# Designing a minibinder against a Streptomyces thioesterase

The target is a thioesterase from Streptomyces.

Target sequence: MTFFTFECPIRWSDMDANGHVNNAVYARYLEETRVNMFADLVPSDPQERLRQNFVVSEQTMKFLQPLVYRTEPVAIVARVTGMKAVSFSLECEIQDDQATYLKASTLMAAYDSTQGRVRRLTAAERDSLSRFTECRDSLAA

Starting binder: SRERTVRIVPSDFLLIADEFDDAYDEAKAAGLSDDDAAARADAAVEEWERRHGPVQPDSVVVEVN

Modelled complex:
Amino acid sequence: MTFFTFECPIRWSDMDANGHVNNAVYARYLEETRVNMFADLVPSDPQERLRQNFVVSEQTMKFLQPLVYRTEPVAIVARVTGMKAVSFSLECEIQDDQATYLKASTLMAAYDSTQGRVRRLTAAERDSLSRFTECRDSLAA
Amino acid sequence: SRERTVRIVPSDFLLIADEFDDAYDEAKAAGLSDDDAAARADAAVEEWERRHGPVQPDSVVVEVN
Repeated sequence: MTFFTFECPIRWSDMDANGHVNNAVYARYLEETRVNMFADLVPSDPQERLRQNFVVSEQTMKFLQPLVYRTEPVAIVARVTGMKAVSFSLECEIQDDQATYLKASTLMAAYDSTQGRVRRLTAAERDSLSRFTECRDSLAA
Repeated sequence: SRERTVRIVPSDFLLIADEFDDAYDEAKAAGLSDDDAAARADAAVEEWERRHGPVQPDSVVVEVN
């Protein structure tokens, strides 16, 4: 089983008035992680992308320690913790060798934007997501 | 800030995905094929939408320690 890791740049403009990454910006870091994690699933045809979309159904973030600007990226580690017919769950941590800054749980739904409906995960999507699933830990059970 | 204008998954997406998955799992347990289970789950979602109206934009759940 493999965790996905994204090295996320921190931008000076991400800081709020208190000198820490704005809480809302963490959601964008998590989104960038998902975009990179699922890059191989994005159809090359733009019309097909609308039919094979994903949306966030729910996201919970726990802010553990403030993250401040630096030139080095921060690591975002992600794993798939459950899959159903139209949904899957991600657990993410934003961390480095000094601290864990944020933990997040994200529920994703497969969505067909052309029909405005949830849709089943395809076989290719299930295969790709399974690379990041904890084999010894059957959380969906 | 952009958090006030975040394009939000409507809170109904959580409920619609749960409705589909629950109905799908029940149909599979009853022995239906994947396609028949999906059709039944689609019907369950359509009934939910008839009762609750069009999906509205927006909720983001934020939990702060």

All structures and binding outcomes here are computed predictions, and none has been measured.

## Mutant 1

Asp21, in the binder's first helix, becomes Leu. The aspartate rests against target Lys84 and hydrogen-bonds to Ser87 and the backbone of Ala85 and Val86. Through this substitution, predicted affinity falls.

The mutant cannot be placed reliably on the target. Leucine's side chain accepts no hydrogen bonds, so it probably leaves these polar groups without a partner.

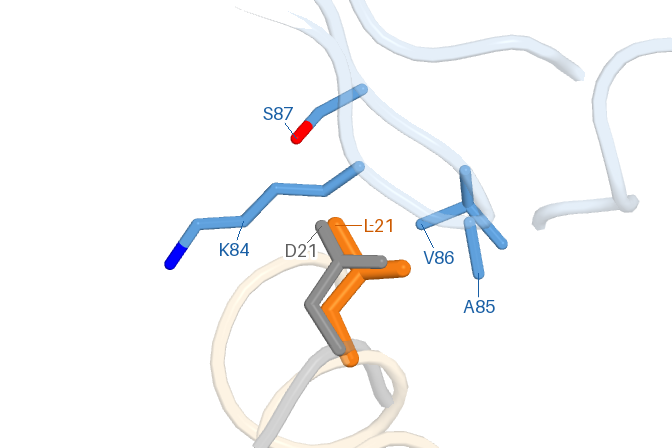
Asp21 to Leu beside target Lys84, Ala85, Val86 and Ser87, with the old side chain gray, the new one orange and target residues blue. Throughout, dashed lines are the polar contacts of just the one model drawn; the description keeps to bonds found in a majority of the models.

## Mutant 2

Val9 to Ala, in the binder's first strand, comes with Ala17 to Asn in the first helix. Both old residues graze target Ser57, and Ala17 also brushes Val86 and Ala109. The predicted consequence is that binding worsens.

No dependable pose emerges. Asparagine may suit a largely nonpolar patch poorly, and alanine favors strands less than valine does, but the effects cannot be separated.

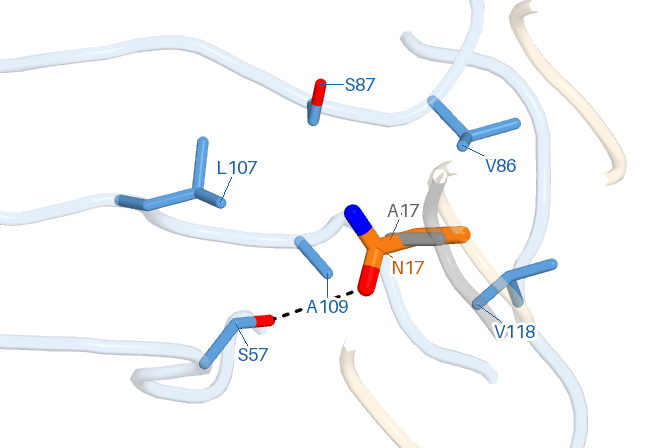
Ala17 to Asn, with target Ser57, Val86, Leu107 and Ala109.

## Mutant 3

Glu63, in the binder's second strand, has no lasting contact with the target. Assuming it becomes Arg, the complex is expected to be about as stable as before.

The arginine finds no partner either, which probably explains why reversing the charge matters so little. The starting binder remains the best design so far.

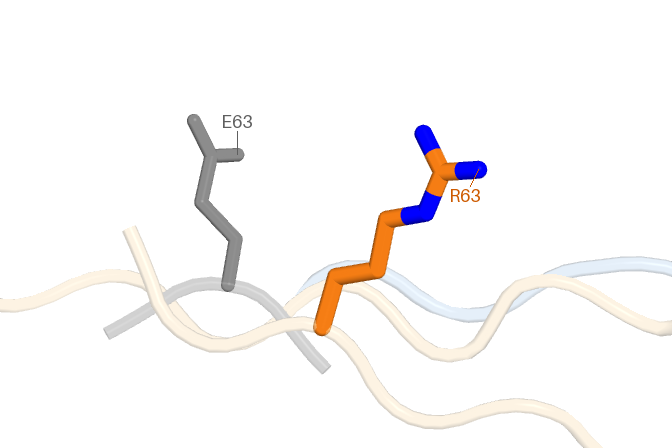
Glu63 to Arg, with no target residue close enough to draw.

## Mutant 4

Binder Phe20, in the first helix, lies against target Ala85, Val86, Val118 and Arg120. For Phe20 to Tyr, predicted binding is steady.

Tyrosine touches the same residues. The ring seems to do the work, while the hydroxyl adds no evident benefit, and the substitution is not kept.

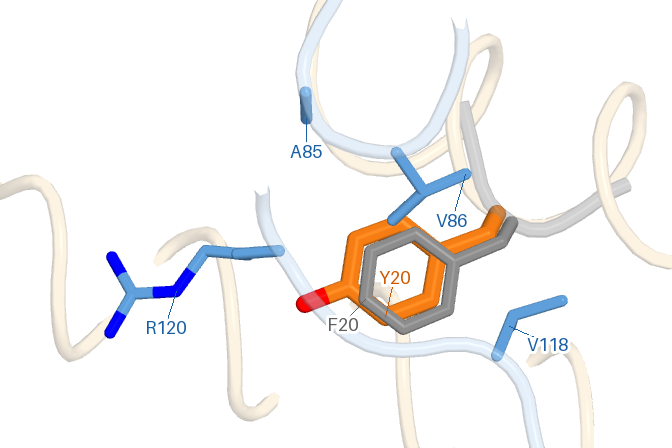
Phe20 to Tyr, with target Ala85, Val86, Val118 and Arg120.

## Mutant 5

Glu3 to Arg alters a binder loop residue with no stable target contact, while Phe20 to Met replaces the ring lying on target Ala85, Val86, Val118 and Arg120. Due to this pair, the modelled interaction is undermined.

The binding geometry becomes uncertain. Flexible methionine may cover this patch less well than a flat ring, though the charge reversal could also contribute.

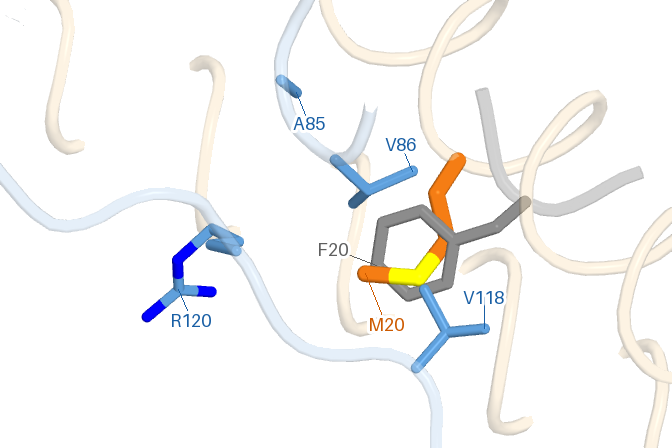
Phe20 to Met among target Ala85, Val86, Val118 and Arg120.

## Mutant 6

Phe20 to Met now accompanies Ala38 to Glu in the binder's second helix. Both old residues touch target Arg120. With the binder modified this way, predicted affinity drops.

Again there is no trustworthy pose. Glutamate might seem a natural partner for arginine, but it may be too large for the alanine's place. Both Met20 mutants fare worse, which casts suspicion on methionine without isolating it.

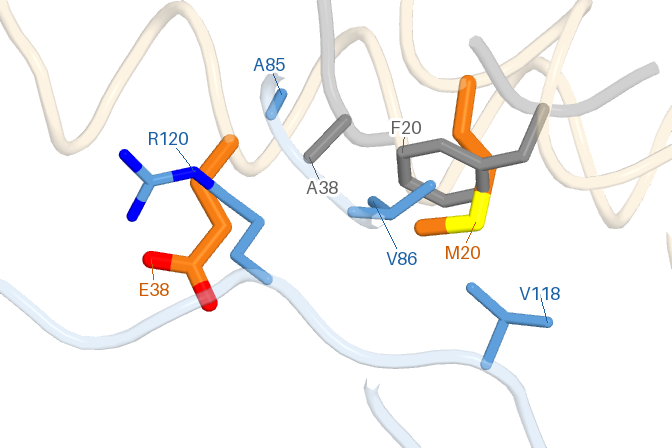
Phe20 to Met and Ala38 to Glu, with target Ala85, Val86, Val118 and Arg120.

## Mutant 7

The binder receives Glu3 to Met in the loop near its N terminus and Val62 to Leu in its second strand. Neither old residue engages the target consistently. The predicted result is that binding holds.

Met3 reaches target Leu64, while Leu62 stays out of contact. The new nonpolar contact may be too peripheral to matter, and neither substitution is retained.

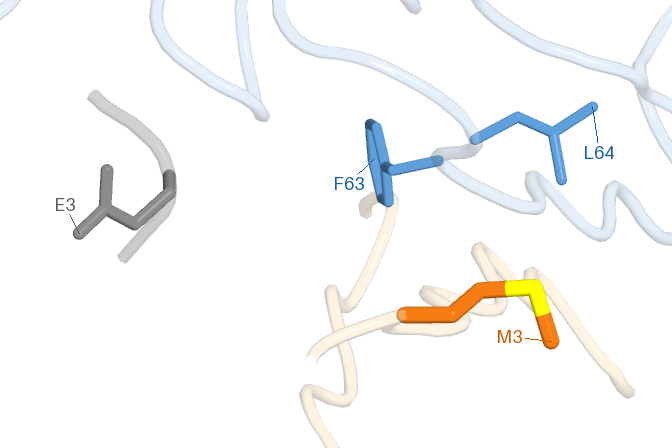
Glu3 to Met, with target Phe63 and Leu64.

## Mutant 8

Leu14 to Pro and Ala17 to Leu alter the binder's first helix, and Asn65 to Lys its C terminus. Leu14 rests on target Ser57, Ala17 skims Ser57, Val86 and Ala109, and Asn65 has no regular partner. Given these substitutions, the complex is expected to be about equally stable.

Leu17 settles against target Leu107 and Ala109, and binder Pro57 meets target Val55. However, Pro14 only grazes Ser57, binder Phe20 loses Arg120, and binder Asp21 loses Lys84 and its hydrogen bond to Ala85. Lys65 remains unengaged. Gains and losses plausibly cancel, and the starting binder stays.

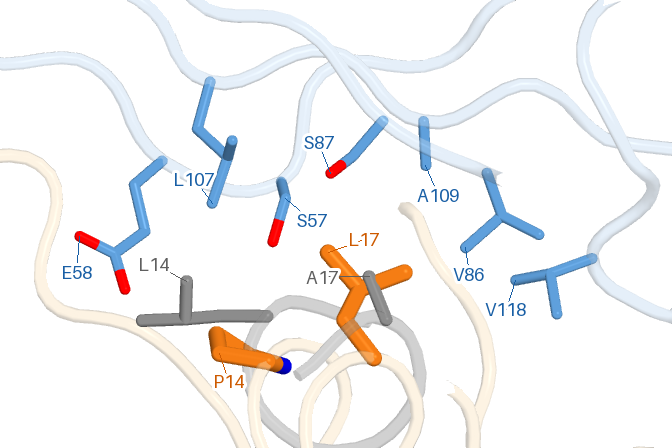
Ala17 to Leu and Leu14 to Pro, with target Ser57, Val86, Leu107 and Ala109.

## Mutant 9

Asp42, in the binder's second helix, makes only glancing contact with target Arg117. For Asp42 to Gln, computed binding is essentially unchanged.

The longer glutamine lies more fully against Arg117 but gives up the negative charge, perhaps an even trade. It is not carried forward.

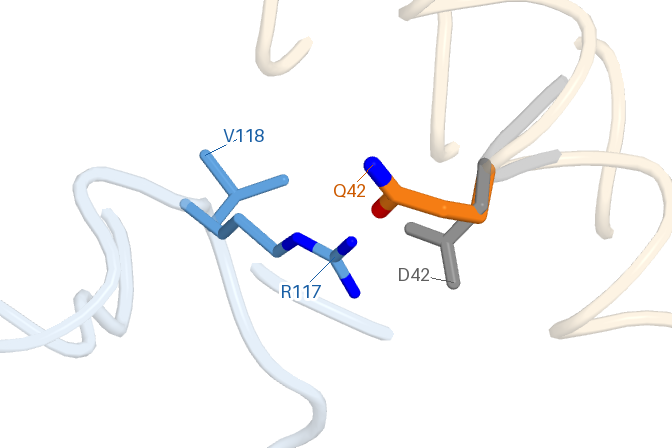
Asp42 to Gln, with target Arg117 and Val118.

## Mutant 10

This mutant combines Asp21 to Leu, Glu46 to Arg and Gln56 to Asp. Asp21 hydrogen-bonds to target Ala85, Val86 and Ser87, Glu46 in the second helix forms a salt bridge with target Arg117, and Gln56 sits in a loop without stable contact. Owing to these changes, the predicted interaction weakens.

No pose is convincing. Leu21 is already unfavorable alone and could account for this. Arg46 may also repel Arg117, but its share is unknown.

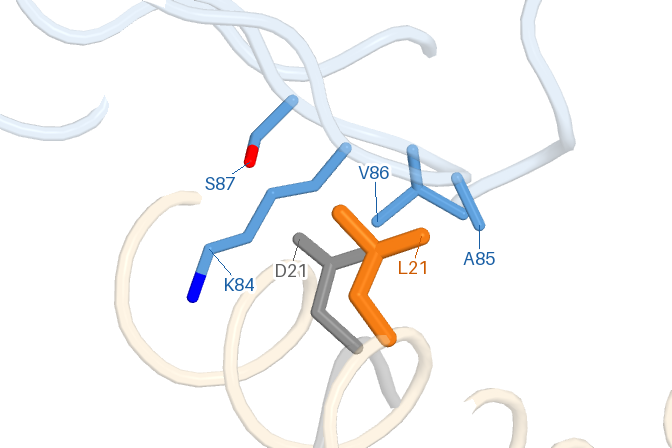
Asp21 to Leu, with target Lys84, Ala85, Val86 and Ser87.

## Mutant 11

The binder's helices take Tyr24 to Ala, Asp34 to Glu and Glu46 to Ile. Tyr24 covers target Ala85, Asp34 brushes Arg120, and Glu46 pairs with Arg117. Through these substitutions, predicted affinity declines.

The binder's placement is unresolved. Removing a ring and a salt bridge seems likelier to be costly than lengthening an acid, though none is tested alone.

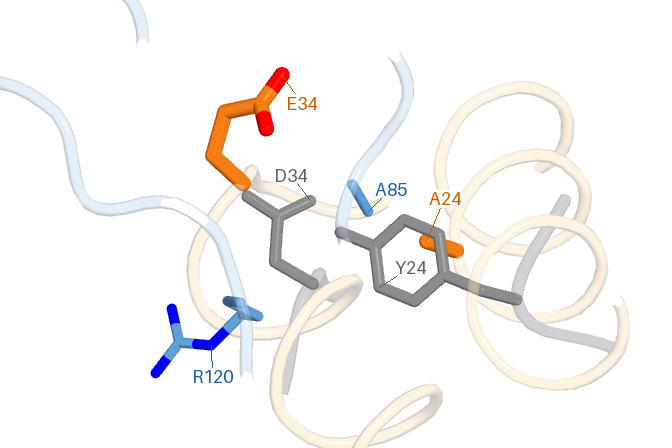
Tyr24 to Ala and Asp34 to Glu, with target Ala85 and Arg120.

## Mutant 12

Pro10, in the binder's first strand, makes no sustained target contact and is replaced by Phe. The consequence is a large improvement in predicted binding.

Phe10 lies against target Val56 and Ser57, and its backbone hydrogen-bonds to that of Ser57. Proline lacks a backbone NH and fits poorly into sheets, so replacing it probably helps the two strands pair, while the ring adds nonpolar contact. This becomes the best design so far.

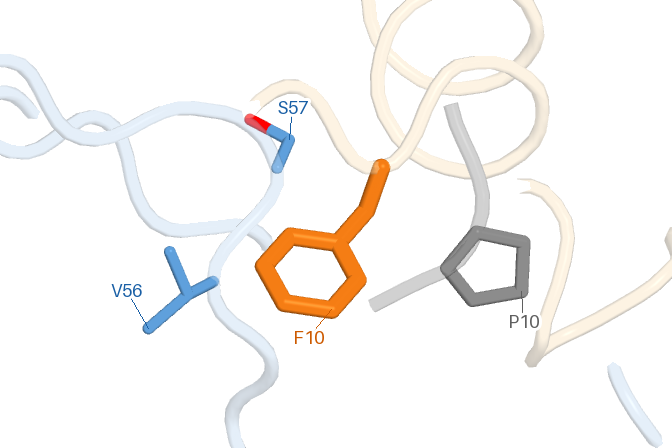
Pro10 to Phe, with target Val56 and Ser57.

## Mutant 13

The Phe10 design receives Glu26 to Arg in the first helix, Asp42 to Met in the second and Ser59 to Arg in a loop. Only Asp42 engages the target, in this design through a salt bridge with Arg117. With all three, the complex is predicted to be more stable.

Met42 rests on target Val118, and neither arginine makes lasting contact. Nonpolar packing may outweigh the lost salt bridge, although the binder's more positive charge could also matter. All three are carried forward.

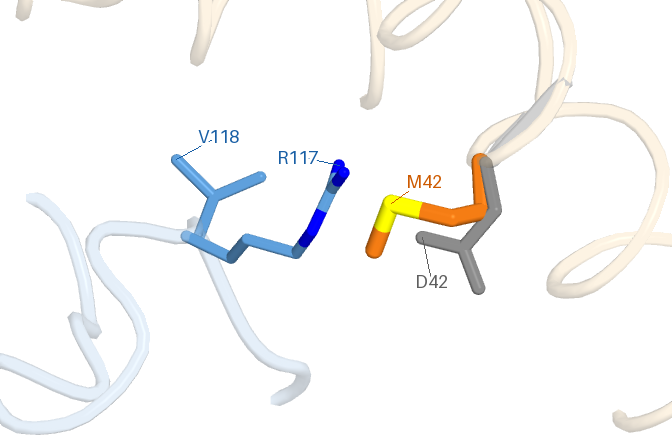
Asp42 to Met, with target Arg117 and Val118.

## Mutant 14

Phe13 to Tyr and Leu15 to Glu both lie in the binder's first helix. Phe13 touches target Val55, Ser57 and Tyr111, whereas Leu15 has no consistent partner. For this pair, predicted binding is stronger.

Tyr13 keeps the same neighbors and Glu15 gains none, so the contacts do not explain the improvement. Both substitutions join the best design so far.

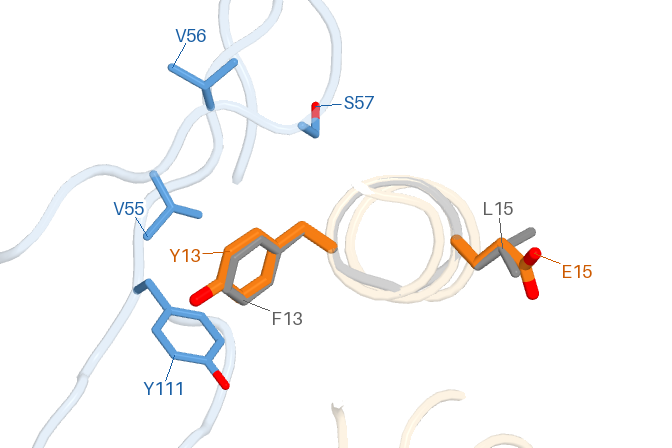
Phe13 to Tyr and Leu15 to Glu, with target Val55, Val56, Ser57 and Tyr111.

## Mutant 15

Arg7 to Glu changes a residue in the binder's first strand that forms a salt bridge with target Glu58. Leu14 to Glu changes one that rests on target Ser57. Due to these substitutions, the modelled interaction is severely undermined.

No reliable pose remains. Glu7 probably turns attraction to Glu58 into repulsion, and Glu14 brings another acid to the same target strand. Either or both may be responsible, and neither is kept.

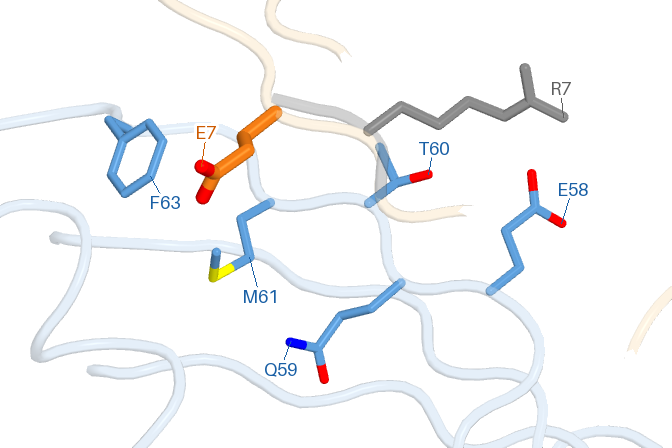
Arg7 to Glu, with target Glu58, Gln59, Thr60, Met61 and Phe63.

## Mutant 16

Asp35 to Glu lengthens an acid in the binder's second helix that pairs with target Arg120. Val62 to Ile alters a strand residue without stable target contact. Through these substitutions, predicted affinity holds steady.

Glu35 preserves the salt bridge and Ile62 stays unengaged, so either acid appears to serve. Neither change is adopted.

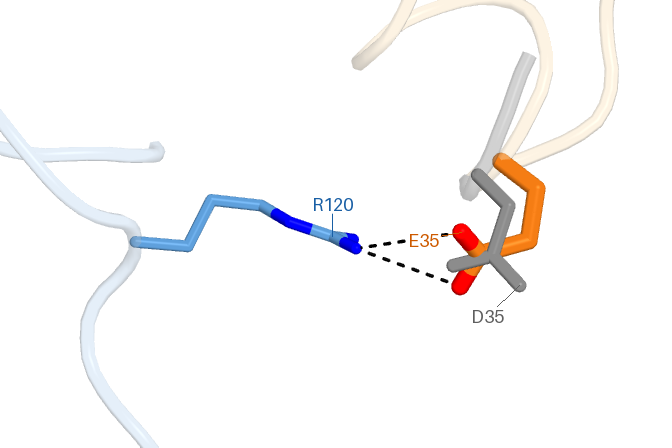
Asp35 to Glu, with target Arg120.

## The final design and what the target wants

The best design overall is mutant 14, predicted to bind far better than the start and with a confidently modelled interface. It carries Pro10 to Phe, Phe13 to Tyr, Leu15 to Glu, Glu26 to Arg, Asp42 to Met and Ser59 to Arg.

Final binder: SRERTVRIVFSDYLEIADEFDDAYDRAKAAGLSDDDAAARAMAAVEEWERRHGPVQPDRVVVEVN

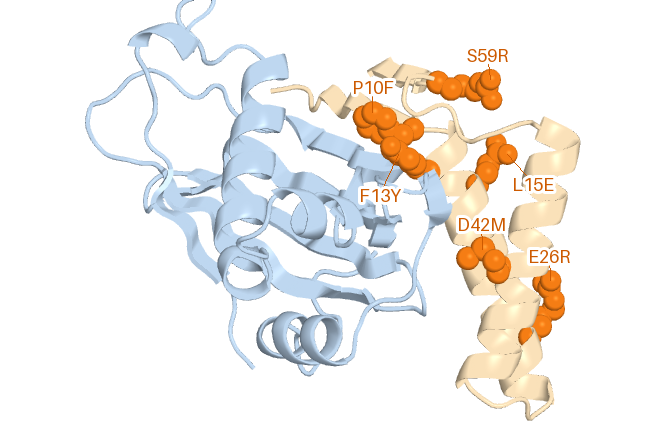
The final complex, with the target pale blue, the binder pale orange and side chains that differ from the start as orange spheres.

The predictions favor a binder strand that pairs with the target's own. Binder Arg4, Val6, Ile8 and Phe10 make backbone hydrogen bonds with target Phe63, Met61, Gln59 and Ser57, respectively. Phenylalanine in place of proline at position 10 gives the clearest gain. Alongside, binder Arg7 and Glu3 complement target Glu58 and Lys62.

On the first helix, the predictions favor rings: Tyr13 against target Val55 and Tyr111, Phe or Tyr at 20 against Val86 and Val118, and Tyr24 over Ala85. Binder Asp21 supplies hydrogen-bond acceptors for target Ala85, Val86 and Ser87, and Asp25 pairs with Lys84. On the second helix, acids at 35 and 46 meet target Arg120 and Arg117, with small Ala38 against Arg120 and nonpolar Met42 on Val118.

The clearest things to avoid are proline at binder position 10 and leucine at 21. Glutamate at 7 or 14, asparagine at 17, methionine at 20 and loss of the acid at 46 also look unfavorable, though each appears only alongside other substitutions.